Shaping a nanobody against a Trm112 family protein

A glutamate sits in a surface loop of the Trm112 family protein from Nitrosopumilus, an acidic side chain beside a stretch of oily ones. That mixed surface was the target for a nanobody, which was altered one substitution at a time. All structures and outcomes here are computer predictions, and none was confirmed by experiment.

Target sequence: MNKTMIDILACPIDKSFPLELFEIEENNNIVSEGVLFCSKCSRFYPIIEEIPIMLPDELRDKKQEIEFLKNFRDKLPEKIITKANPWHL

Starting nanobody: QVQLVESGGGLVQAGGSLRLSCAASGFTIEDATGAWYRQAPGKEREWVAAISGTGRYTKYADSVKGRFTISRDNAKNTVYLQMNSLKPEDTAVYYCYVVGYGQYWGQGTQVTVSA

Co-folded model of the target and the binder:
């Protein structure tokens, strides 16, 4: 995901703007691993292999995203790791 | 005037192929994530494939791996879905979804695969 998209991306659930970006891995303004976070509904949206998973809950893969949270537990704040919607550790 | 227009749907026999196109107008797909979803009658919409903004990464649902290929052409402002070895269970309305300079859905194109 190009970083500049944080200036225009909104939460797919409640349309809140701006989303908060947490970068885990980045190269040349492309975020390859990270999180977009909505402060209104406390939903997180992982960025996995440059793809932001900005979807309704029913279209998301819980197993993959729990694995993502486990893999990056030390790189993300508690509001994401243990408290975020739609699931957390 | 911002829109996504899907094309390339239709009726095809099992084992056949179709190529879907999703042309964007009013915005650029450069650096945007492209995806395809589908919805069969009486079923929930399901994800089919996604392509990263750089085109470096592609992902597929297990049900279509090895049969479907997502691609993009930024010069034509278009995302594609090549569908090979089509099965009757692939019958659905196919929707384009783009996340970049906005979050846009297309209106859908019907794909019908006859036995």
């Amino acid at each position: 995901m190009n970083k500049t998209m944080i200036d225009i991306l909104a939460c797919p659930i409640d349309k809140s703007f701006p989303l908060e970006l947490f970068e885990i891995e980045e190269n040349n303004n492309i975020v390859s691993e990270g999180v977009l976070f909505c402060s209104k509904c406390s939903r997180f949206y992982p960025i996995i292999e440059e793809i932001p998973i900005m979807l309704p809950d029913e279209l998301r893969d819980k197993k993959q995203e729990i694995e993502f949270l486990k893999n990056f537990r030390d790189k993300l704040p508690e509001k994401i790791i243990t408290k975020a919607n739609p699931w957390h550790l | 005037q911002v829109q996504l227009v899907e094309s390339g749907g239709g009726l095809v026999q099992a084992g056949g192929s179709l190529r879907l196109s999703c042309a964007a107008s009013g915005f650029t797909i450069e650096d945007a994530t492209g995806a395809w979803y589908r919805q069969a009658p009486g079923k929930e919409r399901e994800w089919v494939a996604a392509i990263s903004g750089t085109g470096r990464y592609t992902k597929y649902a297990d049900s279509v791996k090895g049969r479907f290929t997502i691609s993009r052409d930024n010069a034509k402002n278009t995302v594609y879905l090549q569908m090979n070895s089509l099965k009757p269970e692939d019958t659905a309305v196919y929707y384009c979804y783009v996340v970049g300079y906005g979050q846009y859905w297309g209106q859908g194109t019907q794909v019908t695969v006859s036995a």

Residues are numbered sequentially along each chain, without an antibody numbering scheme. In the starting model, the nanobody's CDR2 loop gathered around that glutamate, E50, while CDR3 lay against the target's I8, A10, M54 and L55. Each step was compared with the reference, the best design up to that point.

Step 1. Y97W enlarged a CDR3 tyrosine that hydrogen-bonded to the backbone of the target's M54 and rested against L55. The variant underperformed in silico and had no reliable binding pose. Tryptophan is bulkier and lacks the hydroxyl, so it probably could not reproduce the tyrosine's fit against that backbone.

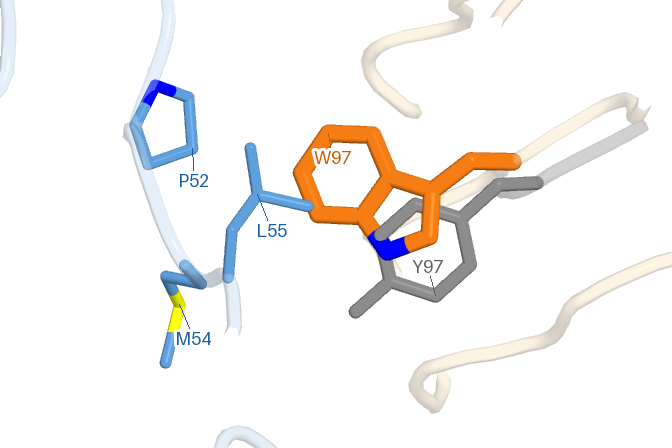
Y97W near target residues P52, M54 and L55, with the old side chain in gray, the new one in orange and the target's residues in blue. Only one of the repeated predictions is pictured each time, with dashes for its possible hydrogen bonds; some don't hold up in repeat predictions, and the text doesn't count them.

Step 2. In CDR1, T33D replaced a threonine that leaned on the target's I51. This was predicted to be damaging, and the docking became uncertain. Aspartate gives up threonine's methyl group and puts a charge beside a hydrocarbon side chain, likely a poor trade.

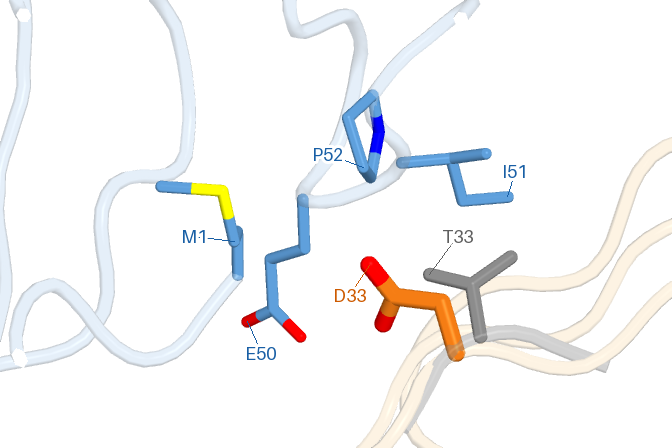
T33D with the target's E50, I51 and P52.

Step 3. A50Q lengthened a CDR2 alanine that only grazed the target's I51. It outperformed the starting design in silico and became the reference. Glutamine now lay properly against I51, suggesting that its extra reach filled spare room, although the binder's S52 lost its packing contact with the target's E50.

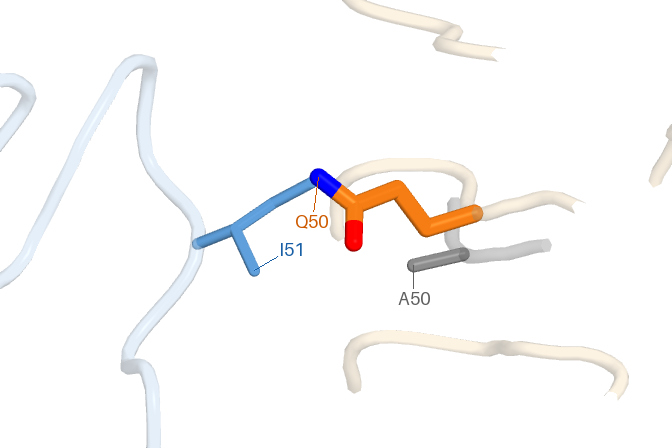
A50Q beside the target's I51.

Step 4. T54A trimmed a CDR2 threonine that touched the target's I30 and E50 and hydrogen-bonded to the latter. The predicted damage was severe, with no dependable pose remaining. Alanine has no hydroxyl to offer the glutamate and less surface for the isoleucine, and either loss could have mattered.

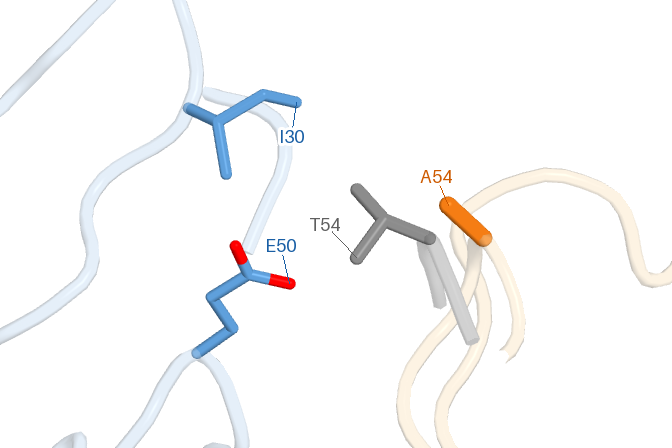
T54A laid onto the earlier design's pose, with the target's I30 and E50.

Step 5. Y57R put a positive charge in CDR2, where a tyrosine lay against the target's E49 and E50. The variant underperformed badly in silico and could not be placed with confidence. Arginine looks like a natural partner for glutamates, but its flexible chain may have been a poor replacement for a flat ring.

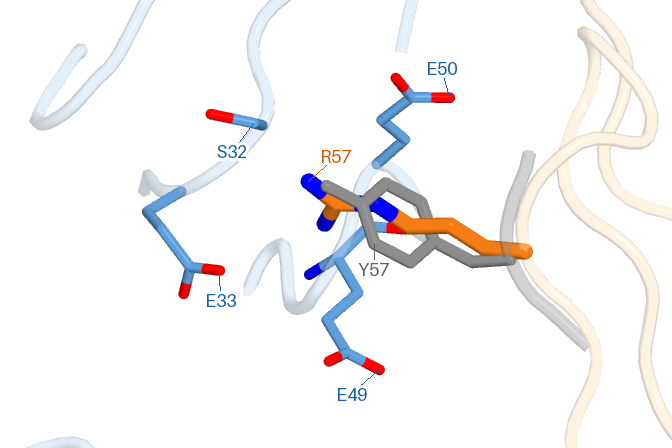
Y57R superimposed on the earlier design's pose, near the target's S32, E33, E49 and E50.

Step 6. The CDR1 aspartate changed by D31L had touched the target's N2 and formed a hydrogen bond with it. Leucine was predicted to be damaging and left the complex poorly defined. Its side chain cannot hydrogen-bond, which plausibly cost the binder its polar link to the asparagine.

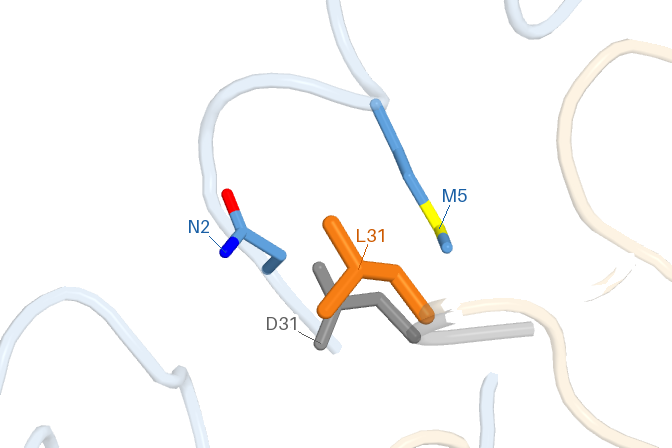
D31L with the target's N2 and M5.

Step 7. T33P returned to the threonine next to the target's I51. This design fell short of the reference in silico, with no trustworthy pose. Proline avoids aspartate's charge, but it restricts the backbone and removes an amide hydrogen. Together, the two substitutions hint that threonine's small, branched shape suited this spot.

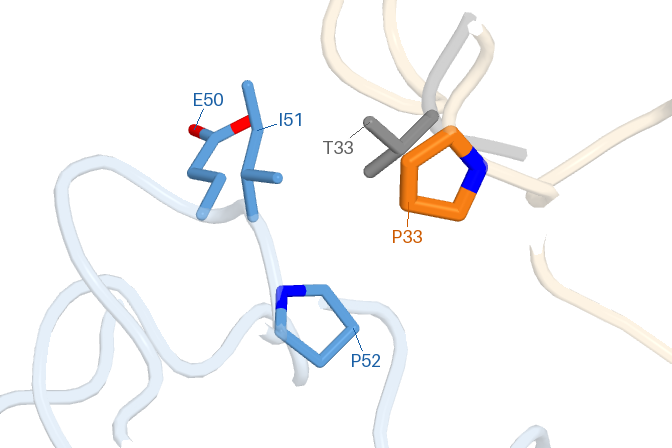
T33P near the target's E50, I51 and P52.

Step 8. G100P stiffened CDR3 at a glycine that brushed the target's M5, I8 and L9. The prediction marked it as damaging and gave no firm docking. Glycine can adopt backbone angles closed to proline, and the loop may have needed that freedom, or simply the space.

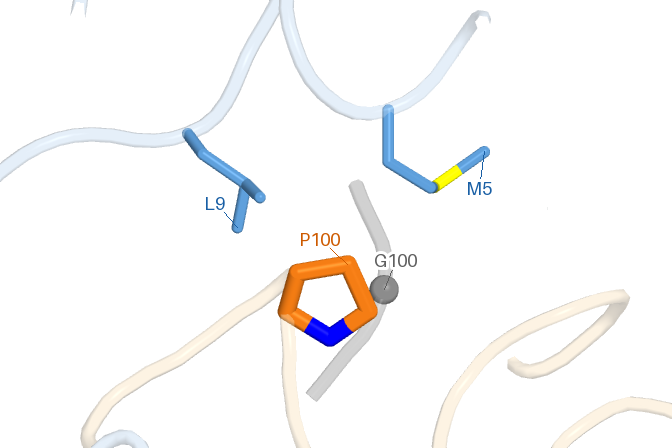
G100P beside the target's M5 and L9.

Step 9. Q50Y placed an aromatic ring where the recently added glutamine met the target's I51. It underperformed in silico, its pose was uncertain, and glutamine stayed. The gap seems to have been limited in size, with alanine leaving room unused and a rigid tyrosine perhaps overfilling it.

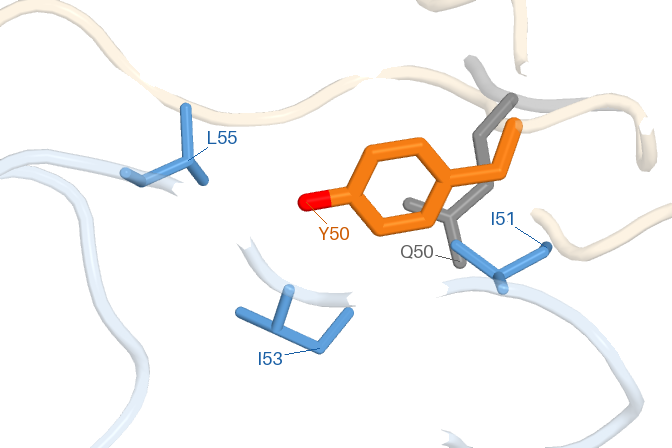
Q50Y with the target's I51, I53 and L55.

Step 10. G100R gave a long, charged side chain to the glycine that skimmed the target's M5, I8 and L9. It was predicted to be highly damaging, and no convincing complex emerged. Those nonpolar neighbours offer nothing to balance a charge, and, as with proline, crowding or lost backbone freedom may have contributed.

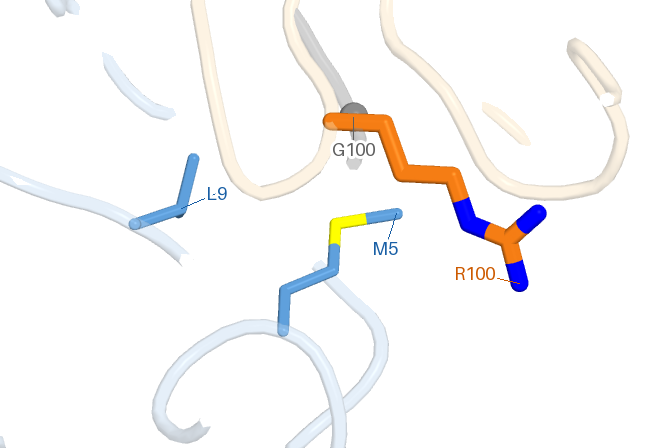
G100R overlaid on the earlier design's pose, with the target's M5 and L9.

Step 11. In CDR1, A32F enlarged an alanine that made only glancing contact with the target's M5. The variant underperformed by a wide margin in silico and lacked a credible pose. Phenylalanine often pairs well with methionine, but here it may have collided with the target or displaced the binder's own loops.

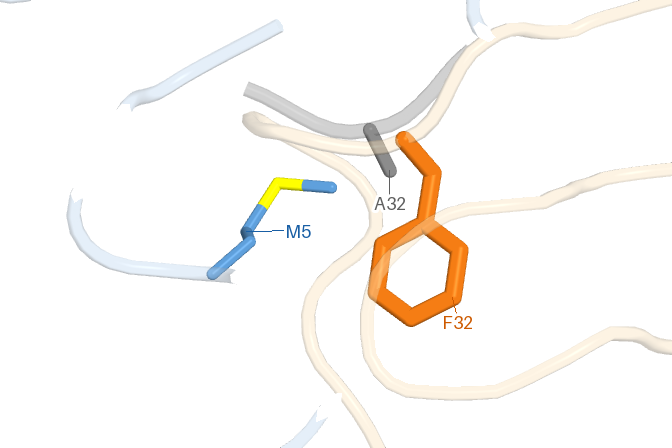
A32F next to the target's M5.

Step 12. Y57F removed just the hydroxyl from the tyrosine lying against the target's E49 and E50. The substitution was predicted to be tolerated, with essentially no change, and the reference kept its tyrosine. Phenylalanine held the same contacts, which points to the ring as the useful part.

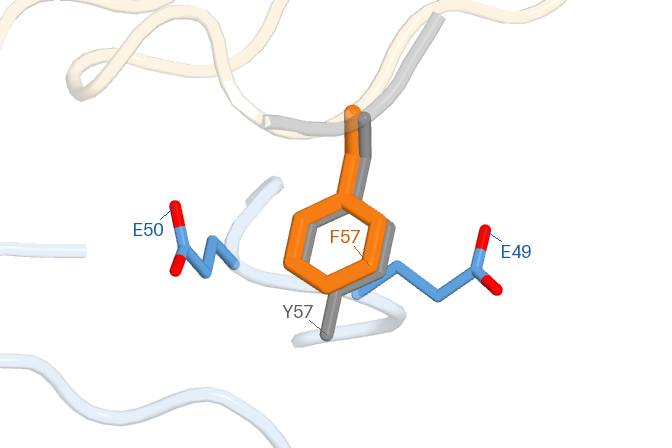
Y57F against the target's E49 and E50.

Step 13. Q103L swapped out a CDR3 glutamine that hydrogen-bonded to the backbone of the target's A10 and touched M54. It was predicted to be strongly advantageous and became the new reference, alongside A50Q. Leucine gave up the hydrogen bond but nestled among the target's L9, P12 and M54. The binder's Y101 also gained contact with the target's T4 and M5, including a hydrogen bond to T4. A nonpolar side chain apparently suited this oily patch and may have helped the whole loop settle.

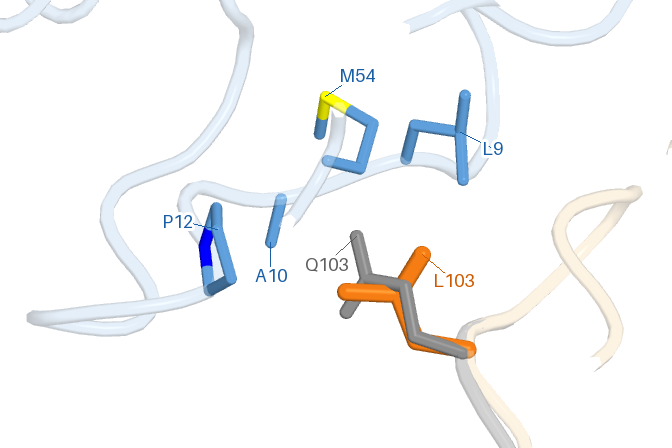
Q103L among the target's L9, A10, P12 and M54.

Step 14. Y97E introduced an acid in place of the tyrosine that bonded to the target's M54 backbone and lay against L55. Performance in silico dropped sharply, and the pose was no longer reliable. Glutamate lacks both the ring and the hydrogen-donating hydroxyl. Taken with the tryptophan result, this suggests the position needed tyrosine's particular combination of the two.

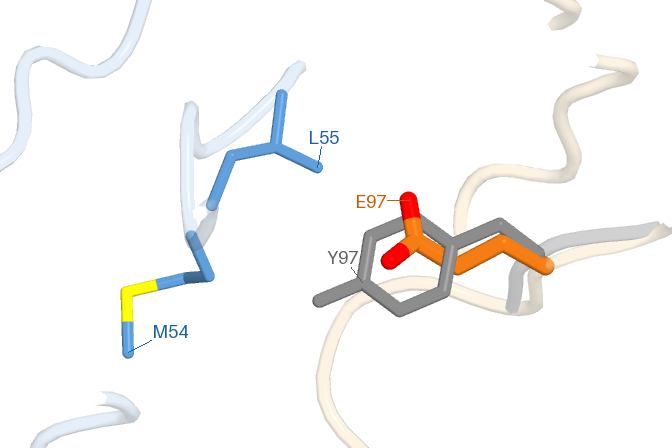
Y97E placed on the earlier design's pose, with the target's M54 and L55.

Step 15. I51V shortened the binder's own I51, a CDR2 residue in marginal contact with the target residue of the same name and number. The predicted effect was very damaging. Valine kept the same faint contact, so the contacts do not explain the result. The isoleucine may have supported CDR2 from within the nanobody.

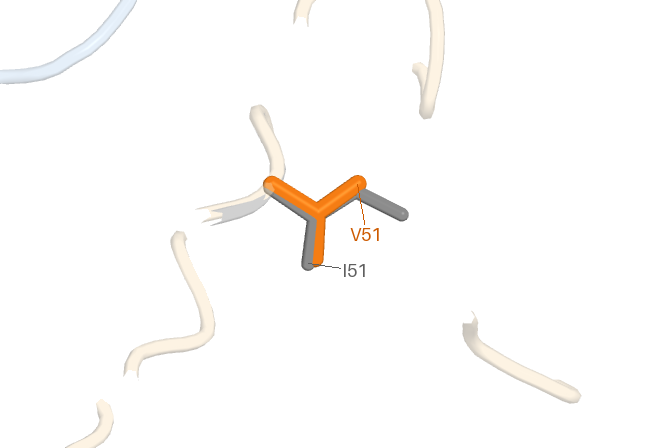
I51V in the binder, with no target residue near enough to be drawn.

Step 16. L103A cut back the leucine that sat among the target's L9, P12 and M54. The design greatly underperformed the reference in silico, with its docking in doubt. Alanine is nonpolar too, so leucine's advantage probably also depended on being large enough to fill the patch.

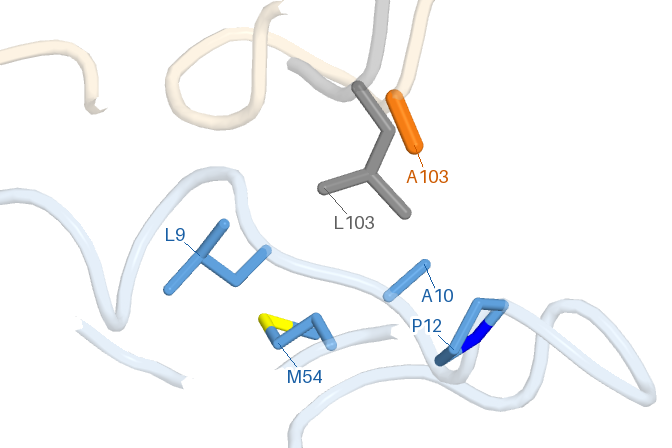
L103A with the target's L9, A10, P12 and M54.

Step 17. Y57D brought a short, acidic side chain to the tyrosine's place beside the target's E49 and E50. Heavy damage was predicted, and no well-defined pose was found. Repulsion from the glutamates is plausible, but since arginine also fared badly, the missing ring is the simpler shared explanation.

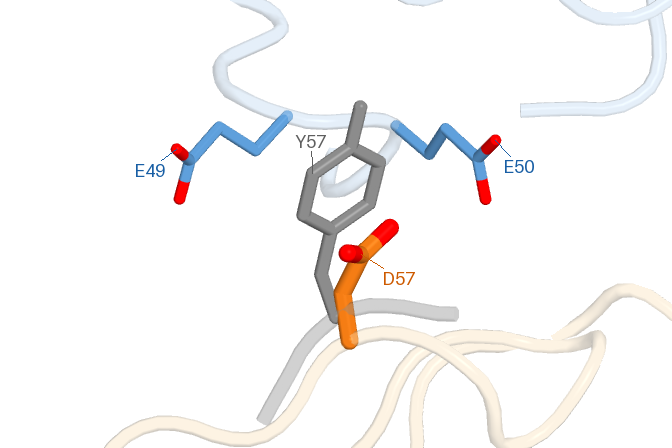
Y57D mapped onto the earlier design's pose, beside the target's E49 and E50.

Step 18. Y57H tried a smaller, more polar ring against the same target glutamates, E49 and E50. It performed on a par with the reference in silico and was not carried forward. Histidine preserved the contacts, as phenylalanine had, supporting the idea that a flat aromatic face mattered more than its exact chemistry.

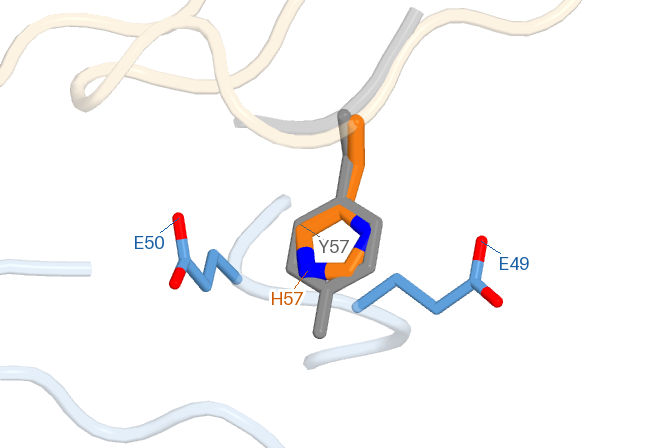
Y57H against the target's E49 and E50.

The best design overall carried A50Q+Q103L. It far outperformed the starting nanobody in silico, although its predicted interface was only moderately confident.

Final nanobody: QVQLVESGGGLVQAGGSLRLSCAASGFTIEDATGAWYRQAPGKEREWVAQISGTGRYTKYADSVKGRFTISRDNAKNTVYLQMNSLKPEDTAVYYCYVVGYGLYWGQGTQVTVSA

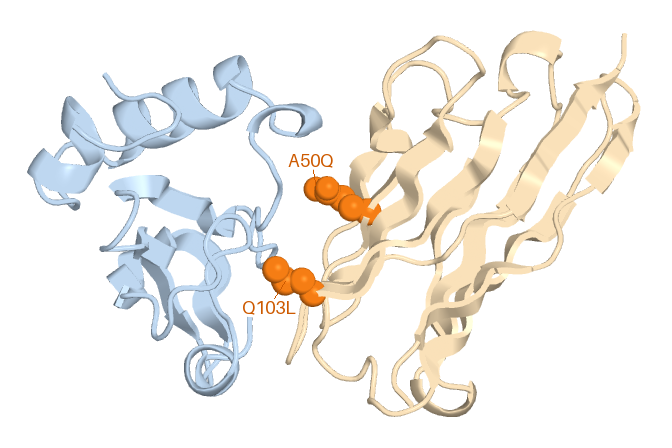
The whole final complex, with the target in pale blue, the binder in pale orange and the side chains that differ from the start as orange spheres.

Around the target's E50, the predictions favor hydrogen-bonding side chains and a ring. The binder's S52 and T54 supplied hydrogen bonds, R56 formed a salt bridge, and position 57 accepted tyrosine, phenylalanine or histidine. Of the first three, only T54 was tested. Against the target's I51, the preferred residues were moderate in size, T33 and Q50, while the binder's D31 provided a polar partner for the target's N2.

On the nonpolar side, the predictions favor a leucine at binder position 103 to cover the target's L9, P12 and M54, and a tyrosine at 97 to reach the M54 backbone and L55. The binder's V99 and Y101 extended this surface, and framework residues Y37, R45 and W105 met the target's L55 or L59, though none of these was varied.

The predictions argue against charges beside the oily patches, replacing the ring at binder position 57 with a charged chain, and shrinking the binder's I51, T54 or L103. They also favor leaving its A32 and G100 small, since a light contact did not always mean there was room to fill.